# Fitting a nanobody to a CHRD domain

How does a binder hold on to a surface that is part greasy, part polar and part charged? The site on this CHRD domain-containing protein from Devosia sp. mixes isoleucine and prolines with histidines and aspartates. A binder has to cover the nonpolar patches without stranding the polar groups beside them.

Target: MTRTLLAATAVLAFSAVPALAETLKFSADLKGASEVPPTNSAGTGKLEATLDTDSKVFTWTVTYEGLSGDAIGAHFHAGAKGAAGDVVVPIPDPLASPINGNAKLTDDQITQLKGGGWYLNIHTAKFPDGEIRGQVMAAAM

Starting nanobody: QVQLQESGGGLVQPGGSLRLSCAASGTTFDNRALGWYRQAPGKERELVASIGNGGRLIYAESVEGRFTISRDNVKNTLYLQMNSLKPEDTAMYYCRDYDGGSWGQGTQVTVSS

A model of the two together, with the target as the first chain:
């Protein structure tokens, strides 16, 4: 009498769930009171930006009006409200409004950006340290 | 930390010329927005000339046609050629790196008869 025992081995298949691709939106309102040091500028600006989570491309449009003169420089900086921080993404010429551009971000930069750790500012001749500034914050989709 | 050092100032007669230099350490001037500012006693610091990261030139109206800003990326040096100097150009002249947020220590220009 030969008894054959069949052992059934259950193999757990891990299905990789693909990460959902999404476009994250960001905005900032730029004003002189937000600069460090604050400025008495009559200028205002607005950032509208997106991050494509698959390509890691950050794309921006910046509009502004009422600056004391031509924009000389514009940058994204790492820093909380009220702090000065290092440049993380410089914005190349041309700097006439509207400013359009993009950059591929690192994972660390994406973490900073999503955490509200970036600000945008614009420099002019009268305000070489920056004329108007706004914190870059996540916006509703 | 970026450090900037201006040189080339001095005493000159009206109508004379000077060439200011600004040398950098800790960075390069390639693709940077840079400028020259000046401050006379009792006055606010004012723009003299700037060169954008794309090469756009801006001059104060009071110096246009007399002063020339330029940079030499090989020597990592910003220049200000000042011609037809006037007593009103007497000031401390400062180099500015807009991208790095640095100022130089300044160089004195004195135009007097």
């Amino acid at each position: 009498m030969t008894r054959t025992l069949l052992a059934a081995t259950a193999v757990l298949a891990f299905s990789a769930v693909p990460a959902l691709a999404e476009t994250l939106k960001f905005s900032a309102d730029l004003k002189g009171a937000s600069e460090v040091p604050p400025t008495n500028s009559a200028g205002t600006g607005k950032l509208e930006a997106t991050l494509d989570t698959d390509s890691k491309v950050f794309t921006w449009t910046v509009t502004y009006e009422g600056l004391s003169g031509d924009a000389i420089g514009a940058h994204f900086h790492a820093g909380a409200k009220g702090a000065a921080g290092d440049v993380v993404v410089p914005i190349p010429d041309p700097l006439a409004s509207p400013i359009n551009g993009n950059a591929k971000l690192t994972d660390d930069q994406i973490t900073q950006l999503k955490g509200g750790g970036w600000y945008l500012n614009i420099h002019t001749a009268k305000f070489p340290d920056g004329e108007i500034r706004g914190q870059v914050m996540a916006a509703a989709m | 930390q970026v450090q900037l050092q201006e040189s080339g100032g001095g005493l000159v007669q009206p109508g004379g010329s000077l060439r200011l230099s600004c040398a950098a350490s800790g960075t390069t001037f390639d693709n940077r927005a840079l400028g020259w500012y000046r401050q006379a006693p009792g006055k606010e610091r004012e723009l003299v000339a700037s060169i954008g990261n794309g090469g756009r030139l801006i001059y104060a109206e009071s110096v246009e046609g007399r002063f020339t800003i330029s940079r030499d990326n090989v020597k990592n040096t910003l220049y200000l050629q000042m011609n037809s100097l006037k007593p009103e150009d007497t000031a401390m002249y400062y180099c500015r790196d807009y991208d790095g947020g640095s100022w130089g220590q300044g160089t004195q220009v004195t135009v007097s008869s």

Numbering is sequential along each chain, with no antibody scheme applied. All structures and effects here come from computation, and real binding may differ. Each step makes substitutions in the nanobody and is compared with the best design so far.

## 1. Gly101→Asn

Gly101, in CDR3, has no steady contact with the target. How does Gly101→Asn look for binding?

Prediction: promising, as binding improves. Asn101 only brushes the target's Ala84 and Asp129. The binder's Trp103 gains a hydrogen bond to Asp129, while its Arg96 stops packing on Pro128, so the benefit may be indirect. We keep Asn101.

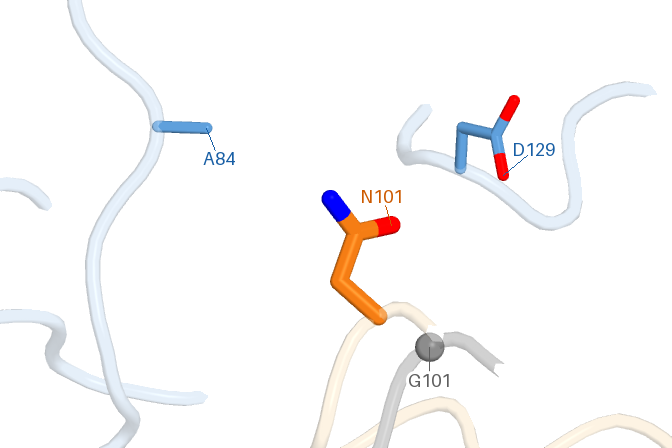
Gly101→Asn near Ala84 and Asp129, with the old side chain gray, the new one orange and target residues blue. Here and below, any dashes link polar atoms that lie close in one sampled model; a bond that most other predictions lack is treated as absent in the text.

## 2. Arg56→Asn/Tyr98→Leu

Arg56 in CDR2 rests against the target's Asp93, and Tyr98 in CDR3 against Ile72, His123 and Pro128. If we make Arg56→Asn/Tyr98→Leu, do we lose affinity?

Prediction: yes, affinity falls sharply. No reliable bound structure emerges. Losing either the positive charge or the broad aromatic ring could be responsible.

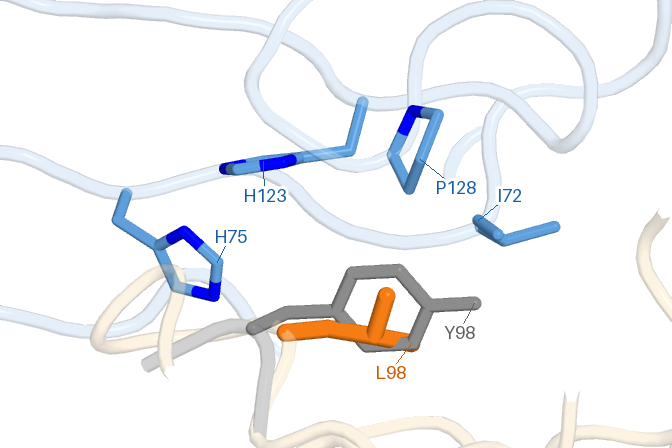
Tyr98→Leu overlaid on the earlier pose, with Ile72, His75, His123 and Pro128.

## 3. Ser50→Gly/Asn53→Ala

In CDR2, Ser50 grazes the target's Ile72, and Asn53 lightly touches Ala74, His75 and the stretch from Pro90 to Asp93. Does Ser50→Gly/Asn53→Ala raise, lower or preserve binding?

Prediction: it lowers binding, and the nanobody's placement becomes uncertain. Both substitutions remove small polar groups, whose light contacts may add up.

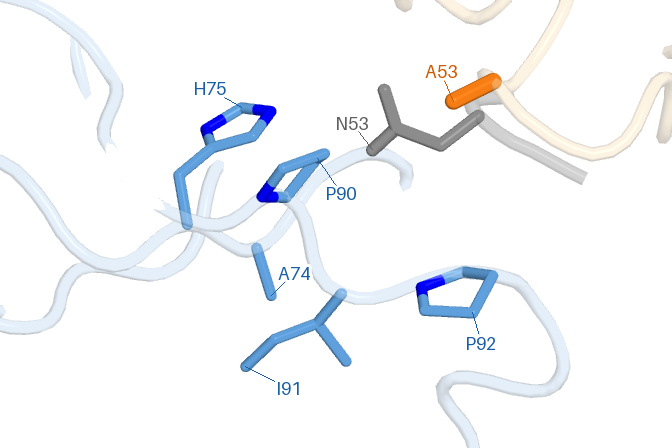
Asn53→Ala overlaid on the earlier pose, with His75, Pro90 and Pro92.

## 4. Ser50→Leu

Ser50 only just reaches the target's Ile72. With Ser50→Leu, is binding tightened or loosened?

Prediction: greatly loosened, by the look of it, with no dependable pose. Leucine suits isoleucine chemically, but there may be too little room here.

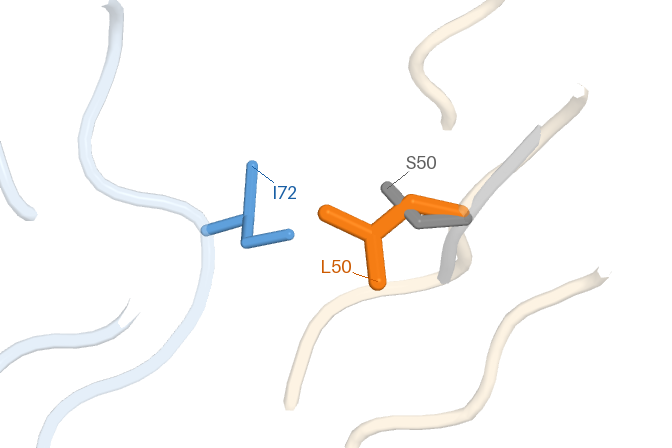
Ser50→Leu overlaid on the earlier pose, with Ile72.

## 5. Ile58→Asn/Tyr98→Ser

Ile58 in CDR2 packs on the target's Ile72, as does Tyr98, which also meets His123 and Pro128. How does Ile58→Asn/Tyr98→Ser look?

Prediction: very poor, as binding deteriorates badly and no clear complex forms. Two polar replacements probably strip away Ile72's nonpolar cover, though their effects cannot be separated.

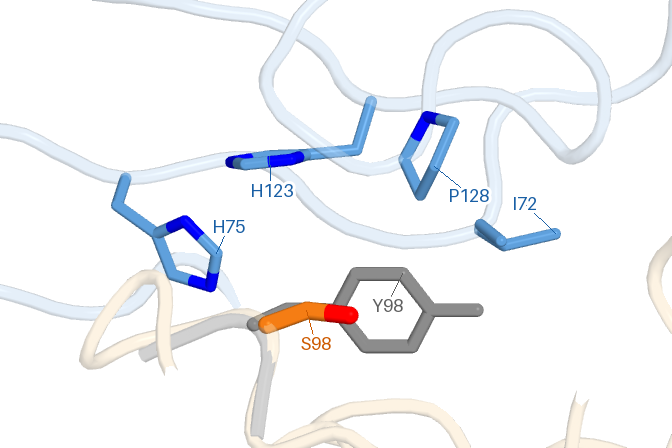
Tyr98→Ser overlaid on the earlier pose, with Ile72, His75, His123 and Pro128.

## 6. Ile58→Leu

Ile58 lies against the target's Ile72. If we swap in its isomer with Ile58→Leu, do we lose affinity?

Prediction: yes, a great deal, and the binding mode is unresolved. Leucine is similarly greasy but branches one carbon farther out, which suggests that shape matters here.

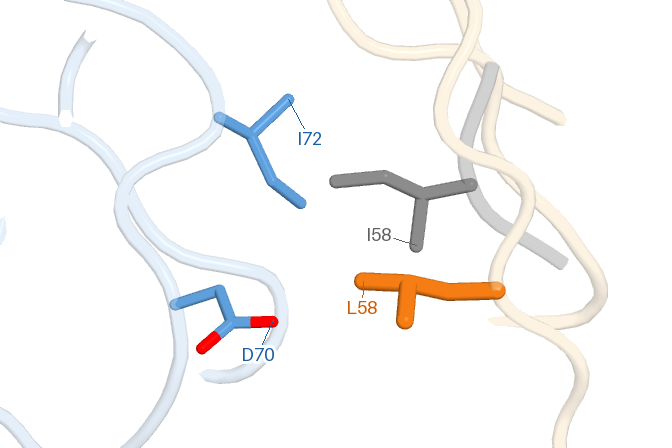
Ile58→Leu beside Asp70 and Ile72.

## 7. Gly54→Leu/Asn101→Asp

The backbone of Gly54, in CDR2, hydrogen-bonds to the target's Asp93, while Asn101 skims Ala84 and Asp129. Does Gly54→Leu/Asn101→Asp raise, lower or preserve binding?

Prediction: it lowers binding steeply, leaving no trustworthy pose. Leucine may strain a turn that needs glycine, or the new aspartate may repel Asp129.

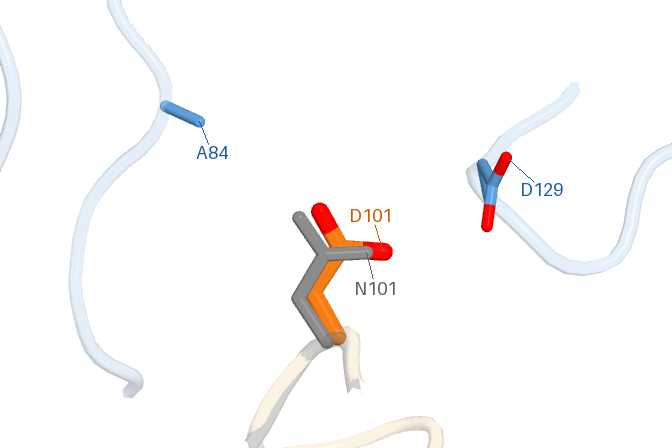
Asn101→Asp overlaid on the earlier pose, with Ala84 and Asp129.

## 8. Ala33→Leu/Tyr98→Trp

Ala33 in CDR1 just reaches the target's His75, and Tyr98 sits on Ile72, His123 and Pro128. With Ala33→Leu/Tyr98→Trp, is binding tightened or loosened?

Prediction: much tightened, it seems. Trp98 packs on Ile72, His75 and His123 and hydrogen-bonds to the Pro128 backbone, while Leu33 brushes Ile72 and Gly73. The binder's Asp99 now packs on Pro90, and its Arg96 stops packing on Asp129.

Tryptophan offers a wider ring and an NH donor, plausibly a good match for this mixed patch, but the gain belongs to the pair. Both carry forward.

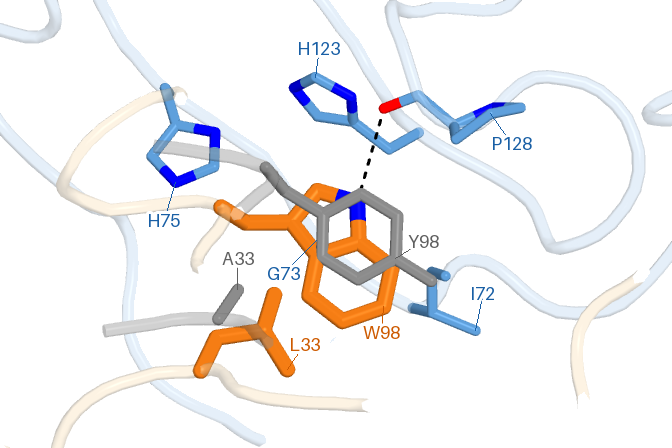
Ala33→Leu/Tyr98→Trp with Ile72, Gly73, His75, His123 and Pro128.

## 9. Ile58→Val/Asp99→Glu

Ile58 contacts the target's Ile72. Asp99, in CDR3, hydrogen-bonds to His75 and leans on Pro90. How does Ile58→Val/Asp99→Glu look?

Prediction: poor, as binding weakens. Both replacements keep those contacts, and Glu99 adds packing on His75 and Val87. Elsewhere, Leu33 packs on Ile72, and Asn53 and Gly54 gain hydrogen bonds to Ile91 and Asp93.

However, the binder's Tyr37 and Arg56 lose their bonds to the Ala125 and Ala71 backbones, and Arg56 no longer packs on Asp93. The nanobody may have shifted into a less favorable seat.

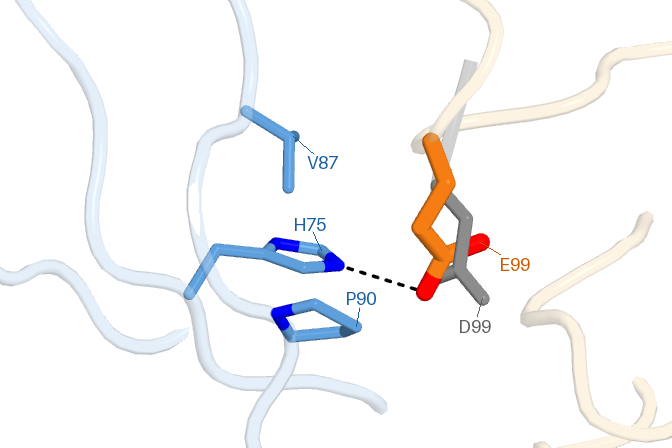
Asp99→Glu with His75, Val87 and Pro90.

## 10. Gly52→Leu/Asp99→Glu

Gly52 in CDR2 grazes the target's Asp93, and Asp99 engages His75 and Pro90. If we make Gly52→Leu/Asp99→Glu, do we lose affinity?

Prediction: yes, severely, and the pose is unreliable. Glu99 allowed a defined complex in step 9, so suspicion falls on a bulky leucine beside Asp93, though it is not tested alone.

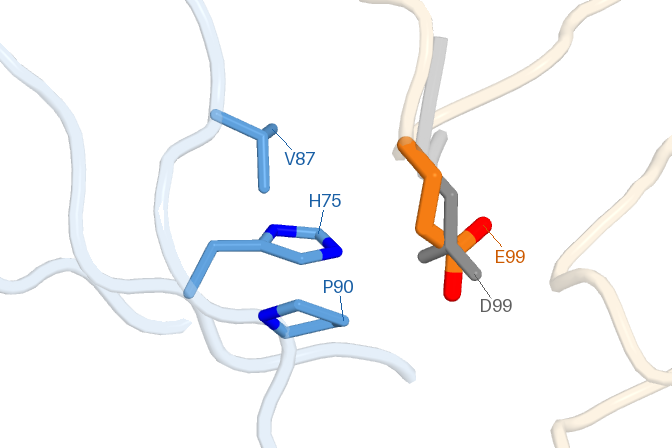
Asp99→Glu with the target's His75, Val87 and Pro90.

## 11. Gly52→Ser/Asn101→Gln

Gly52 makes slight contact with the target's Asp93, and Asn101 now does so with Gly85. Does Gly52→Ser/Asn101→Gln raise, lower or preserve binding?

Prediction: it raises binding. Ser52 hydrogen-bonds to Asp93, and Gln101 bonds to the Gly85 backbone and packs on Val87, although Arg56 loses its bond to the Ala71 backbone. A compact hydroxyl suits a carboxylate, and glutamine reaches farther than asparagine, so either may help. We keep both.

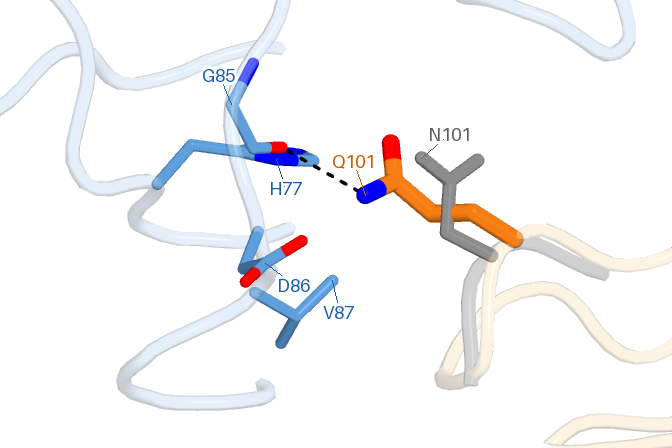
Asn101→Gln with His77, Gly85, Asp86 and Val87.

## 12. Asp30→Ser

Asp30, in CDR1, makes no lasting contact with the target. With Asp30→Ser, is binding tightened or loosened?

Prediction: apparently loosened. Ser30 has no steady contact either, so the contacts do not explain the loss.

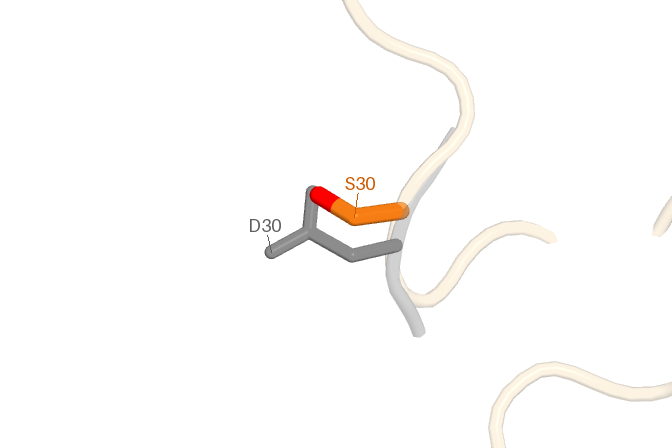
Asp30→Ser, with no target residue close enough to draw.

## 13. Leu57→Thr/Ile58→Thr

In CDR2, Leu57 has no regular target contact, while Ile58 packs on Ile72. How does Leu57→Thr/Ile58→Thr look?

Prediction: very poor, with a large drop in binding. Neither threonine holds a contact, and the binder's Arg56 stops packing on Asp93. Threonine branches like isoleucine but is shorter and polar, so lost packing on Ile72 is a likely contributor.

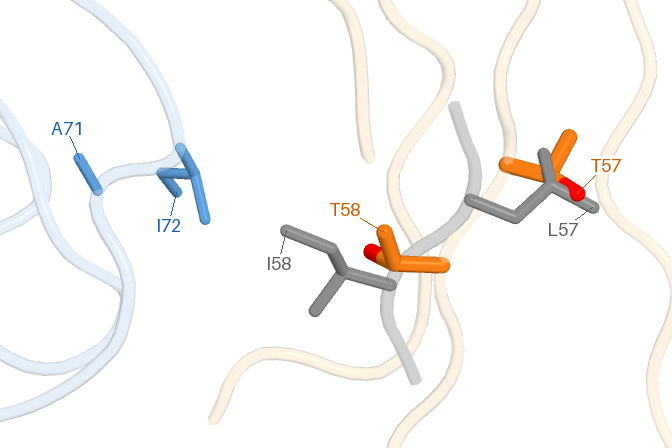
Leu57→Thr/Ile58→Thr near Ala71 and Ile72.

## 14. Arg96→His

Arg96, in CDR3, forms a salt bridge with the target's Asp129 and hydrogen-bonds to the Pro128 backbone. If we make Arg96→His, do we lose affinity?

Prediction: no, affinity is about the same. His96 merely brushes Pro128, so arginine's bonds may add little, perhaps because water competes for them. With no gain, Arg96 stays.

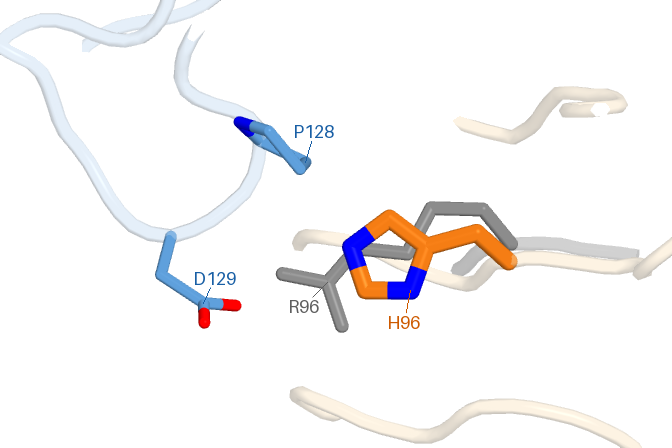
Arg96→His with Pro128 and Asp129.

## 15. Leu33→Phe/Gly54→Asp

Leu33 now packs on the target's Ile72, and Gly54 lightly touches Asp93. Does Leu33→Phe/Gly54→Asp raise, lower or preserve binding?

Prediction: it lowers binding drastically, with no convincing complex. Phenylalanine may crowd Ile72, while aspartate could repel Asp93 or, like leucine earlier, disturb the turn.

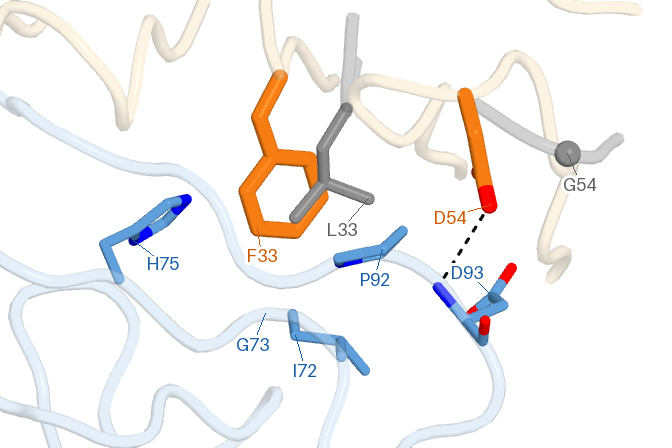
Leu33→Phe/Gly54→Asp with Ile72, His75, Pro92 and Asp93.

## 16. Phe29→Leu/Leu57→Thr

Neither Phe29 in CDR1 nor Leu57 in CDR2 touches the target consistently. With Phe29→Leu/Leu57→Thr, is binding tightened or loosened?

Prediction: far looser, with the placement in doubt. Contacts offer no explanation, though either residue may support its loop. Thr57 also appears in step 13 and could contribute to both losses.

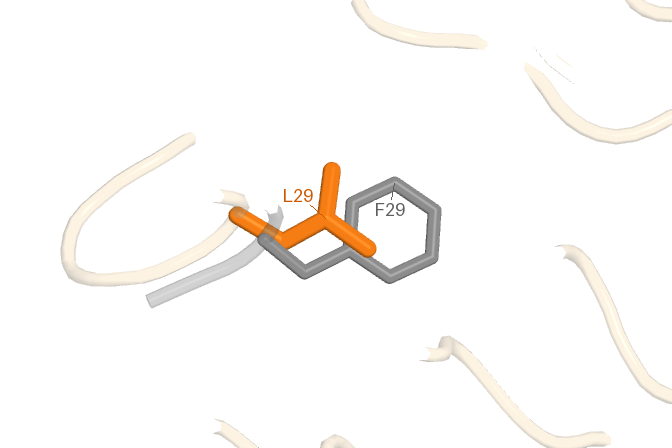
Phe29→Leu, with no target residue near enough to draw.

## What this target wants

The best design comes from step 11 and carries Ala33→Leu/Gly52→Ser/Tyr98→Trp/Gly101→Gln. Its interface is confidently modelled, and it is predicted to bind far better than the start.

Final nanobody: QVQLQESGGGLVQPGGSLRLSCAASGTTFDNRLLGWYRQAPGKERELVASISNGGRLIYAESVEGRFTISRDNVKNTLYLQMNSLKPEDTAMYYCRDWDGQSWGQGTQVTVSS

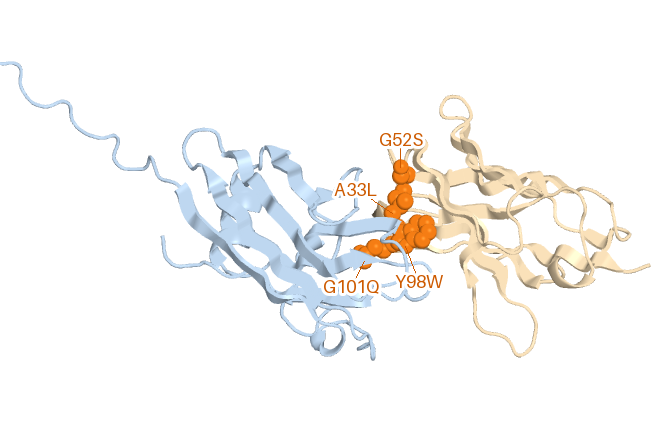
The final complex, with the target pale blue, the binder pale orange and side chains that differ from the start as orange spheres.

The predictions favor well-fitted nonpolar cover for the target's Ile72, supplied by the binder's Leu33, Ile58 and Trp98. Position 58 appears to need isoleucine's shape. Position 98 suits a large aromatic that also reaches His123 and the Pro128 backbone. The framework residues Tyr37, Leu47 and Trp103, never varied here, cover the target's Ala125 and Pro128.

Around that core, the predictions favor polar side chains of the right length: Ser52 and Arg56 for the target's Asp93, Asp99 for His75, and Gln101 for the Gly85 backbone. Arg96's salt bridge looks dispensable.

They argue against bulk at binder positions 50, 52 and 54, new negative charge near the target's Asp93 or Asp129, and smaller or polar replacements at 58 and 98, although most of these warnings rest on paired substitutions. Even residues with no steady contact, such as the binder's Asp30, are expected to matter.